Scientist: The target is NADH dehydrogenase [ubiquinone] 1 alpha subcomplex assembly factor 3, which helps assemble mitochondrial complex I.

Its sequence, possibly a single domain, is: MFIEGYSTRGFTISGDVVVGPCAILPRSILQWNVGSHRDISHESLSLFRLLEPQIEILVLGTGDRVERLHPATLKQMRECGIAVEVQDTANACATFNFLMNERRMVAAGLIPPRGTYGV

The starting binder is this nanobody: QVQLQESGGGLVQPGGSLRLSCAASGFTISDYIMSWVRQAPGEGREWVSSIGAPYGLTYYADSVKGRFTIARDNVKNTLYLLMDSLKSDDTAVYYCARGPFYGKHKIPLYWGQGTQVTVSS

Structure prediction before any mutation:
């Protein structure tokens, strides 16, 4: 499963189009109820913690820029044995594809970039 | 402007050690995944190691695990590759890159000019 493209509207993943923020799980692609990096929390990450089989790495794309997340939220993921990578969405897409190609157990939570409208 | 400049390469005997440096300007290295990539003569580019953001999680190709250490100094805005137990197979030009390099993927990456590492007896 690979990310083929992204835009301000969403993502194309293995031929499927997802509008808006998305969660990429080992066997499914879901809409993700996270409108901005500020919505990333213990609650919004719970779907990643509950996966079977357990993931090794969660890649988070926070939009146009790398955004800081609450340290406690990241710590909770690490305590569950999940390493978290937080990046801007463009880099997060590339990182997810890299880890998939390395055959790692990876999931992603991605927020579409907004940057082309800031002019 | 984003610029990356590698240094620290040289000629070394098998079993030897080197430290490569990559001075970064135009961005803060702790905000991005940073990578080392190498290219041997007549071969394609091979991913070596990456360090992630924000916490600096490290990743290594199987061929270098246990021998190489990636590190960064956020004050000097500099990426390092500490290479121990060098083998002739490690002979290559080593590049510093901003982004999670994996050869074939065309996400915009910034590259340095490379530094030559030669391992020979």
């Amino acid at each position: 499963m690979f990310i083929e493209g992204y835009s301000t509207r969403g993502f194309t993943i293995s031929g499927d189009v997802v509008v808006g923020p998305c969660a990429i799980l080992p066997r499914s692609i879901l809409q993700w109820n996270v409108g901005s990096h500020r919505d990333i929390s213990h609650e919004s990450l719970s779907l990643f913690r509950l996966l079977e089989p357990q993931i090794e790495i969660l890649v988070l794309g926070t939009g146009d820029r790398v955004e800081r997340l609450h340290p406690a939220t990241l710590k909770q993921m690490r305590e569950c044995g999940i390493a978290v990578e937080v990046q801007d969405t463009a880099n997060a897409c590339a990182t997810f594809n890299f880890l998939m190609n390395e055959r790692r157990m990876v999931a992603a939570g991605l927020i579409p970039p907004r940057g082309t409208y800031g002019v | 402007q984003v610029q990356l400049q590698e240094s620290g390469g040289g000629l070394v005997q098998p079993g030897g050690s080197l430290r490569l440096s990559c001075a970064a300007s135009g961005f803060t290295i702790s905000d991005y995944i940073m990578s080392w990539v190498r290219q041997a003569p007549g071969e394609g580019r091979e991913w070596v190691s990456s360090i992630g953001a924000p916490y600096g999680l490290t990743y290594y190709a199987d061929s270098v695990k246990g021998r190489f250490t990636i590190a960064r100094d956020n004050v000097k805005n500099t990426l390092y590759l500490l290479m121990d137990s060098l083998k002739s197979d490690d002979t290559a030009v080593y590049y510093c890159a901003r982004g999670p390099f994996y050869g074939k993927h065309k996400i915009p990456l910034y590259w340095g000019q490379g530094t030559q590492v030669t391992v020979s007896s």

What is the site like?

Colleague: It spans a target strand from Ala83 to Gln87, a loop around Arg68, and a helical face from Asn91 to Glu102. The structures are computed rather than measured, so every effect on binding is a prediction too. Numbering runs sequentially along each chain, without an antibody scheme.

Scientist: Does Asp31Ile, in the binder's CDR1 loop, make binding tighter or looser?

Colleague: The starting binder has no reliable placement, so its contacts are unknown. Predicted binding is looser. The mutant cannot be placed either, which leaves the cause open, and the start remains the baseline.

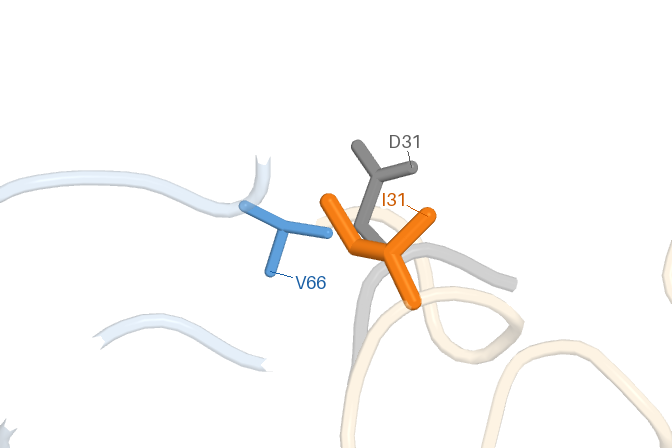
Asp31Ile with target Val66, showing the old side chain in gray, the new in orange and the target in blue. Each close-up shows one of several predicted models, with close polar atoms joined by dashes; some don't hold up in repeat predictions, and the text doesn't count them.

Scientist: Does Tyr59Thr, in CDR2, enhance binding?

Colleague: No, it reduces predicted binding. Losing the aromatic ring may matter, but neither version has dependable contacts to confirm that.

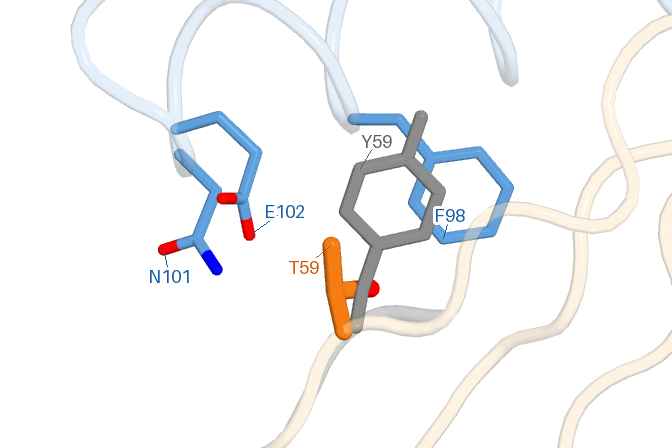
Tyr59Thr with target Phe98, Asn101 and Glu102, the old binder overlaid on the new pose.

Scientist: After Tyr55Arg, also in CDR2, does binding go down?

Colleague: Yes, it is predicted to go down. A flexible, positive side chain replaces a ring, but with the binder's position uncertain, I cannot say which property matters.

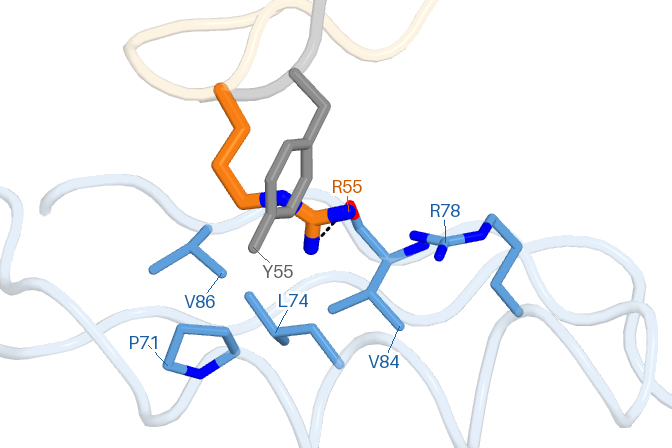
Tyr55Arg with target Leu74, Arg78, Val84 and Val86.

Scientist: Does the CDR1 mutant Tyr32Leu bind better or worse than the baseline?

Colleague: Worse; computed binding drops. Leucine lacks tyrosine's ring and hydroxyl, though no trustworthy pose links either to the loss.

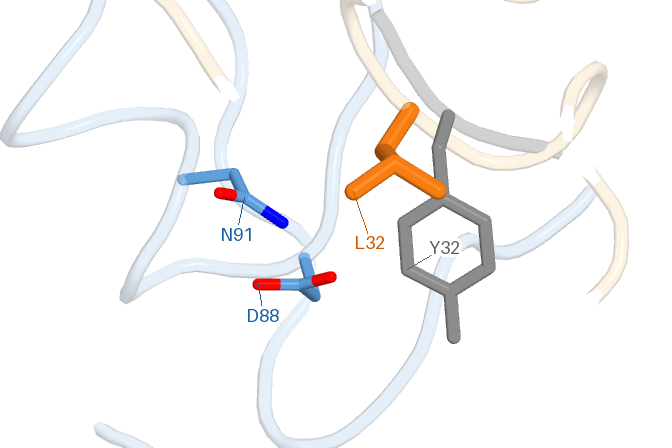
Tyr32Leu with target Asp88 and Asn91.

Scientist: Is complex formation favoured or disfavoured by Gly52Trp in CDR2?

Colleague: Disfavoured, in the prediction. The pose is still unresolved, so crowding by the large ring is only a possibility.

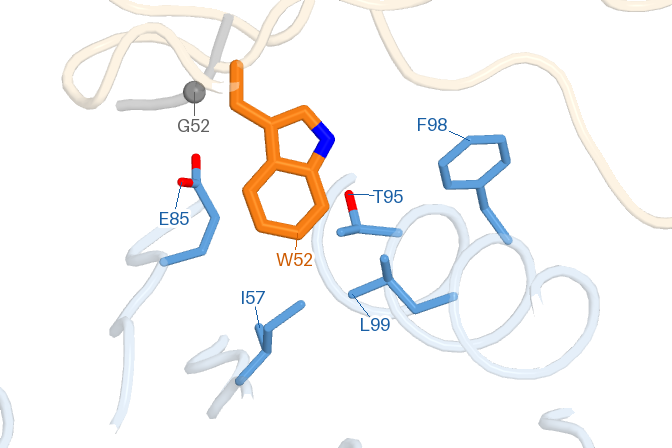
Gly52Trp with target Ile57, Glu85, Thr95, Phe98 and Leu99.

Scientist: Ile33Leu changes a CDR1 residue whose contacts are also unknown. Is binding tighter or looser?

Colleague: Tighter, as modelled, and this mutant becomes the baseline. The binder now has a credible pose, with Leu33 grazing target Gln87 and Thr95. Moving the side chain's branch away from the backbone may ease the fit, although such light contacts explain little.

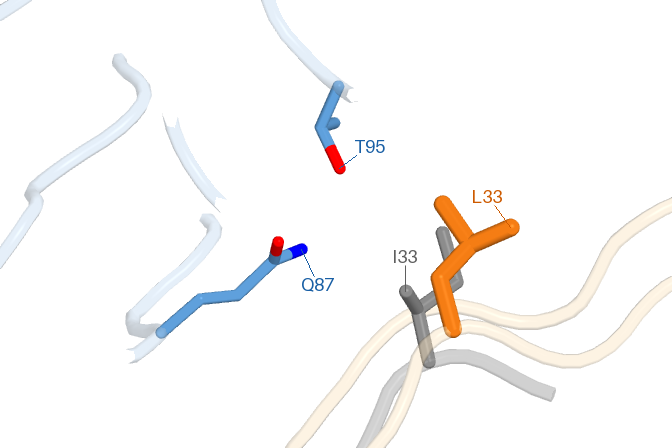
Ile33Leu with target Gln87 and Thr95.

Scientist: In this baseline, binder Asp31 just reaches target Val66. Does Asp31Leu enhance binding?

Colleague: No, it greatly reduces predicted binding, and the pose becomes uncertain. Despite the nonpolar neighbour, this position may need aspartate's charge or polarity, which would also fit the isoleucine result.

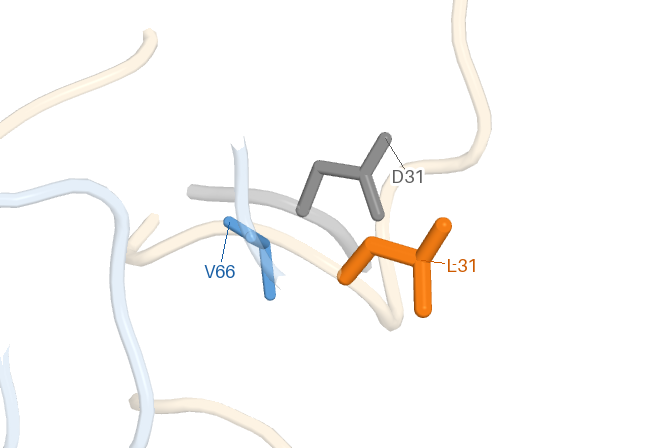
Asp31Leu with target Val66.

Scientist: Binder Gly52 brushes target Glu85. Does binding go down with Gly52Thr?

Colleague: Yes, computed binding falls sharply, and no clear pose remains. As with tryptophan, the loop may lack room for a side chain or need glycine's backbone freedom.

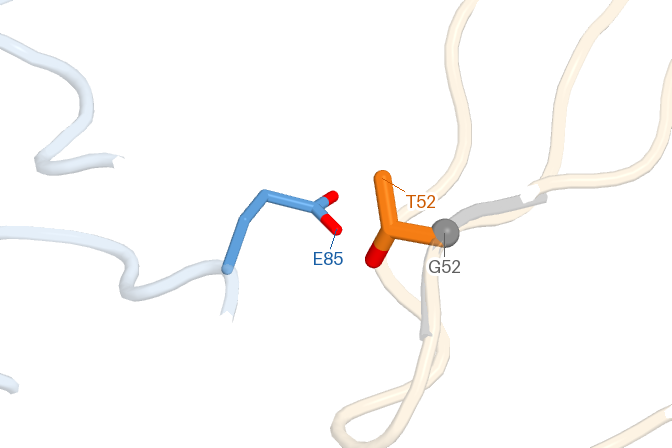
Gly52Thr with target Glu85, the mutant overlaid on the earlier pose.

Scientist: Binder Tyr59 hydrogen-bonds to target Glu85 and rests against Leu99. Is Tyr59Ile better or worse?

Colleague: Much worse for predicted binding, with no reliable placement. Isoleucine, like threonine, probably cannot reach far enough to replace a ring that both packs and presents a hydroxyl.

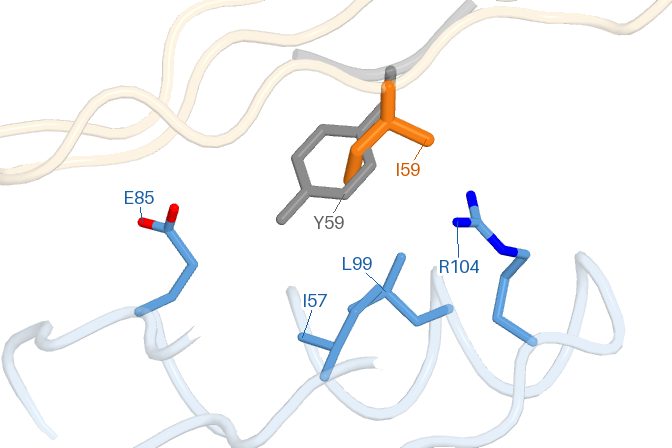
Tyr59Ile with target Ile57, Glu85, Leu99 and Arg104.

Scientist: Returning to binder Asp31 and its faint contact with target Val66, does Asp31Val favour or disfavour the complex?

Colleague: The complex is predicted to be disfavoured, and its geometry is unclear. Isoleucine, leucine and valine all lose to aspartate, suggesting that the trouble is their shared nonpolar character. The baseline still carries only Ile33Leu.

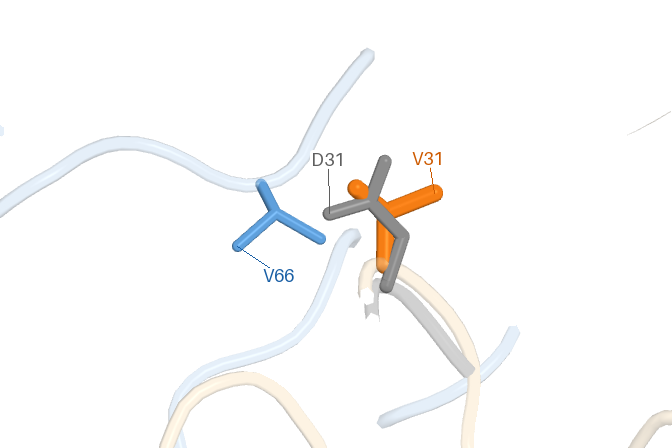
Asp31Val with target Val66.

Scientist: Ile107, in the binder's CDR3, makes no lasting contact with the target. Does Ile107Asp bind more tightly or more loosely?

Colleague: Far more tightly, by prediction, so it joins Ile33Leu in the baseline. Asp107 has no consistent target partner either. The gains appear in CDR2, where binder Ala53 now packs against target Gln87, Pro54 against target Arg68, and Tyr55 against target Val84. The replacement may act indirectly through loop shape or charge, but local contacts do not explain it.

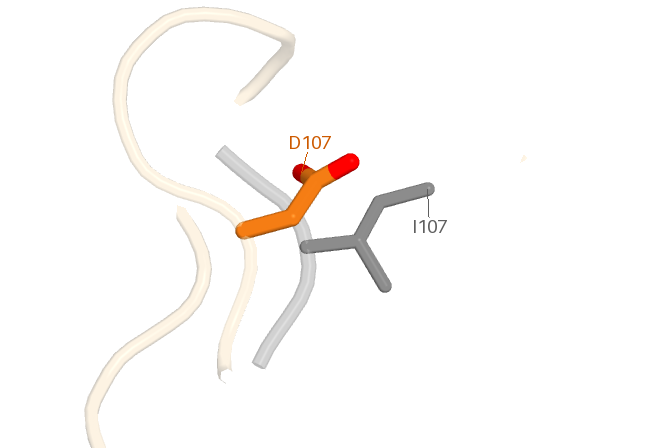
Ile107Asp, with no target residue near enough to draw.

Scientist: Binder Pro54 lies against target Arg68 and Val86. Does Pro54Leu enhance binding?

Colleague: Yes, it enhances modelled binding and is carried forward. Leu54 keeps both partners and adds target Val66. Elsewhere, the binder loses Asp31's salt bridge to target Arg68, Leu33's packing against target Thr95, and a hydrogen bond between the backbones of Ala53 and target Val86. Leucine's longer nonpolar reach, perhaps with a freer backbone, seems to outweigh those losses.

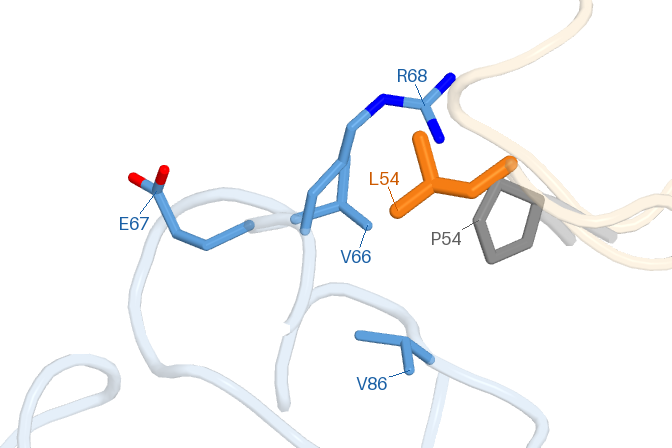
Pro54Leu with target Val66, Glu67, Arg68 and Val86.

Scientist: Binder Tyr55 now hydrogen-bonds to the backbone of target Leu69 and nestles against Leu74 and Val86. Does binding go down after Tyr55Ser?

Colleague: Yes, steeply in the prediction, and the pose shifts. Ser55 contacts and hydrogen-bonds to target Glu85. Binder Leu54 leaves target Val66 and Arg68 for Leu74 and gains a backbone hydrogen bond to Glu85, while binder Leu57 moves from target Glu85 to Ile57. These new contacts apparently cannot make up for the tyrosine's anchoring.

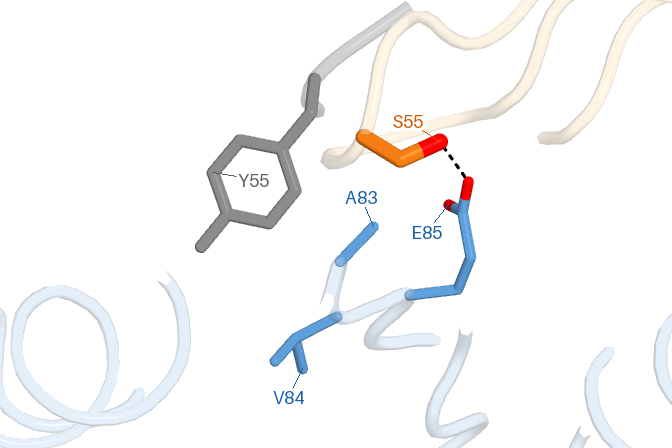
Tyr55Ser with target Ala83, Val84 and Glu85, the old binder overlaid on the new pose.

Scientist: Tyr55Ile swaps that same ring, beside target Leu74 and Val86, for a branched hydrocarbon. Is binding better or worse?

Colleague: Far worse, as computed, with no dependable pose. Nonpolar character alone seems insufficient, perhaps because isoleucine lacks both the flat ring and the hydroxyl.

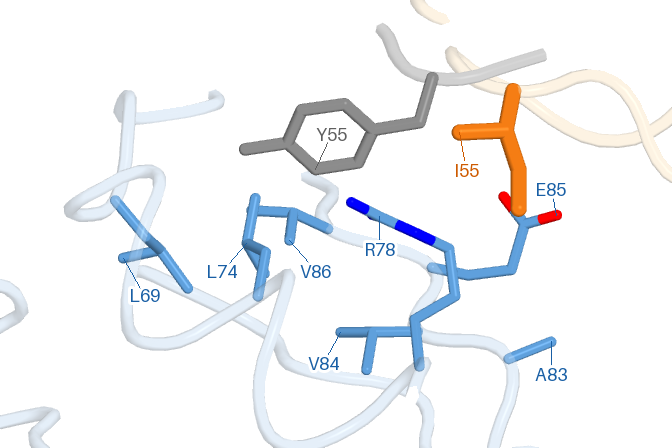
Tyr55Ile with target residues including Leu69, Leu74 and Val86.

Scientist: Binder Gly52 still skims target Glu85. Is complex formation favoured or disfavoured by Gly52Lys?

Colleague: Strongly disfavoured in the model, and the binder's position becomes uncertain. Lysine could in principle pair with glutamate, but together with threonine and tryptophan it suggests that space or backbone geometry matters more here.

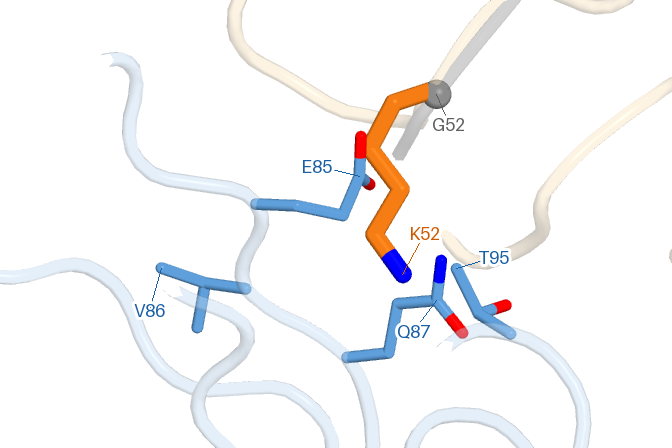
Gly52Lys with target Glu85, Val86, Gln87 and Thr95, the mutant overlaid on the earlier pose.

Scientist: Tyr55Gly removes the side chain that reaches target Leu69, Leu74 and Val86. Is binding tighter or looser?

Colleague: It is expected to be much looser, and no convincing pose emerges. The likely cost is the lost packing and hydrogen bond, possibly compounded by a floppier loop.

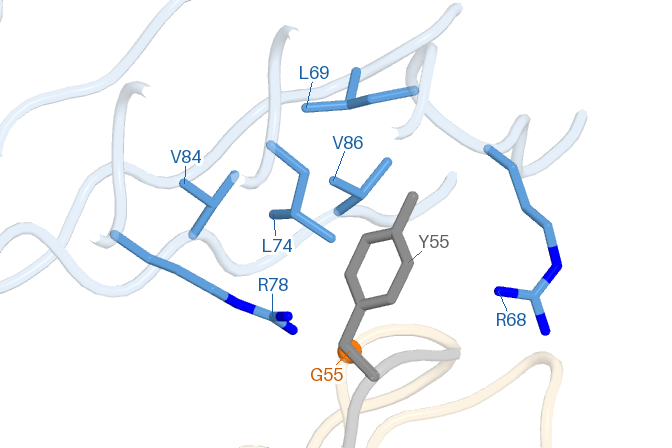
Tyr55Gly with target Leu69, Leu74 and Val86 among others, the mutant overlaid on the earlier pose.

Scientist: Binder Leu33 has only glancing contact with target Gln87 and Thr95. Does Leu33Gln enhance binding?

Colleague: No, it greatly reduces predicted binding. Gln33 hydrogen-bonds to both residues, but packing is lost between binder Tyr32 and target Asn91, binder Trp47 and target Glu102, and binder Leu54 and target Val86. Satisfying the amide may disturb the wider fit, and polar groups also pay a price for leaving water.

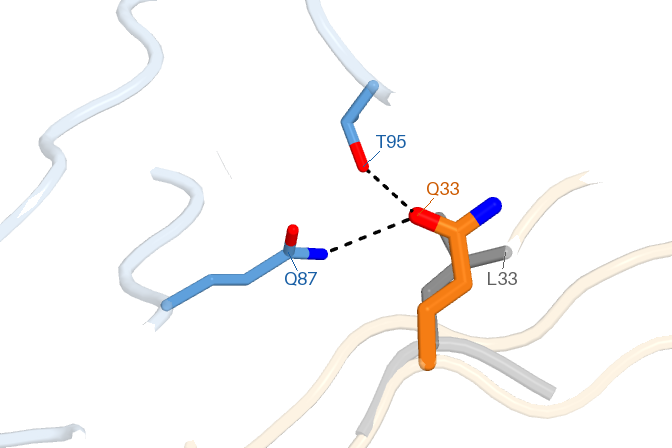
Leu33Gln with target Gln87 and Thr95.

Scientist: Tyr55Asn puts an amide in place of the tyrosine that bonds to target Leu69's backbone. Does it bind better or worse than the baseline?

Colleague: Much worse by prediction, with its placement unresolved. Asparagine can form hydrogen bonds, but is probably too short to reach that backbone and too polar to replace the ring's packing.

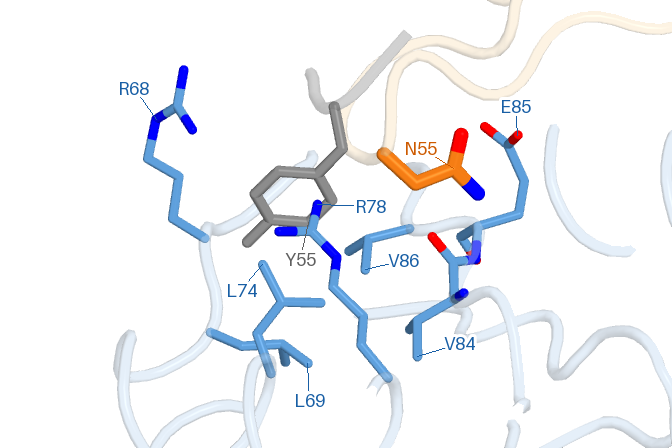
Tyr55Asn with target Leu69, Leu74, Glu85 and Val86 among others, the mutant overlaid on the earlier pose.

Scientist: Which design comes out best overall?

Colleague: The one carrying Ile33Leu, Pro54Leu and Ile107Asp. It is predicted to bind far better than the start, and its interface is modelled with confidence.

Its sequence is: QVQLQESGGGLVQPGGSLRLSCAASGFTISDYLMSWVRQAPGEGREWVSSIGALYGLTYYADSVKGRFTIARDNVKNTLYLLMDSLKSDDTAVYYCARGPFYGKHKDPLYWGQGTQVTVSS

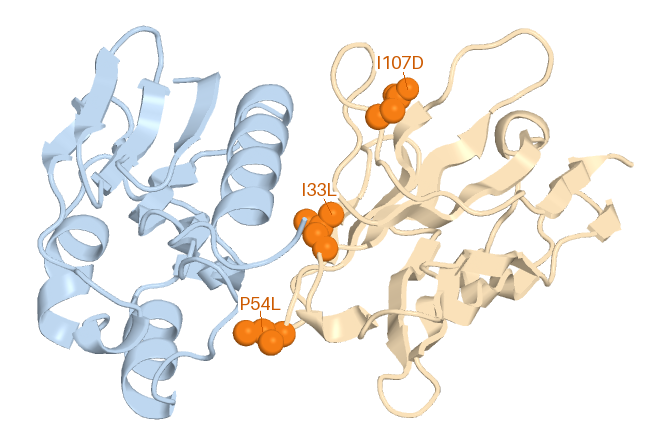
The whole final complex, with the target pale blue, the binder pale orange and side chains that differ from the start as orange spheres.

Scientist: What does this target want from a binder?

Colleague: The predictions favour a CDR2 fitted closely to the target strand and its surroundings. That means glycine at binder position 52, leucine at 54 against target Val66, Arg68 and Val86, and tyrosines at 55 and 59, each combining nonpolar packing with a hydrogen bond. Outside CDR2, they favour aspartate at 31, leucine at 33, and aspartate over isoleucine at 107, despite its lack of a steady partner.

On the target helix, binder Tyr32 meets Asn91, while the binder's framework Trp47 and CDR3 Pro100 and Tyr102 gather around target Phe98. Binder Ala53 and Leu57 both engage target Glu85. Of these binder residues only Tyr32 is compared with a replacement, so the preferences of the others remain open.

The predictions argue against aliphatic residues at 31, added bulk at 52, and giving up the tyrosines at 32, 55 or 59. They also disfavour gaining hydrogen bonds at the expense of the surrounding packing, as happens with glutamine at 33 and serine at 55.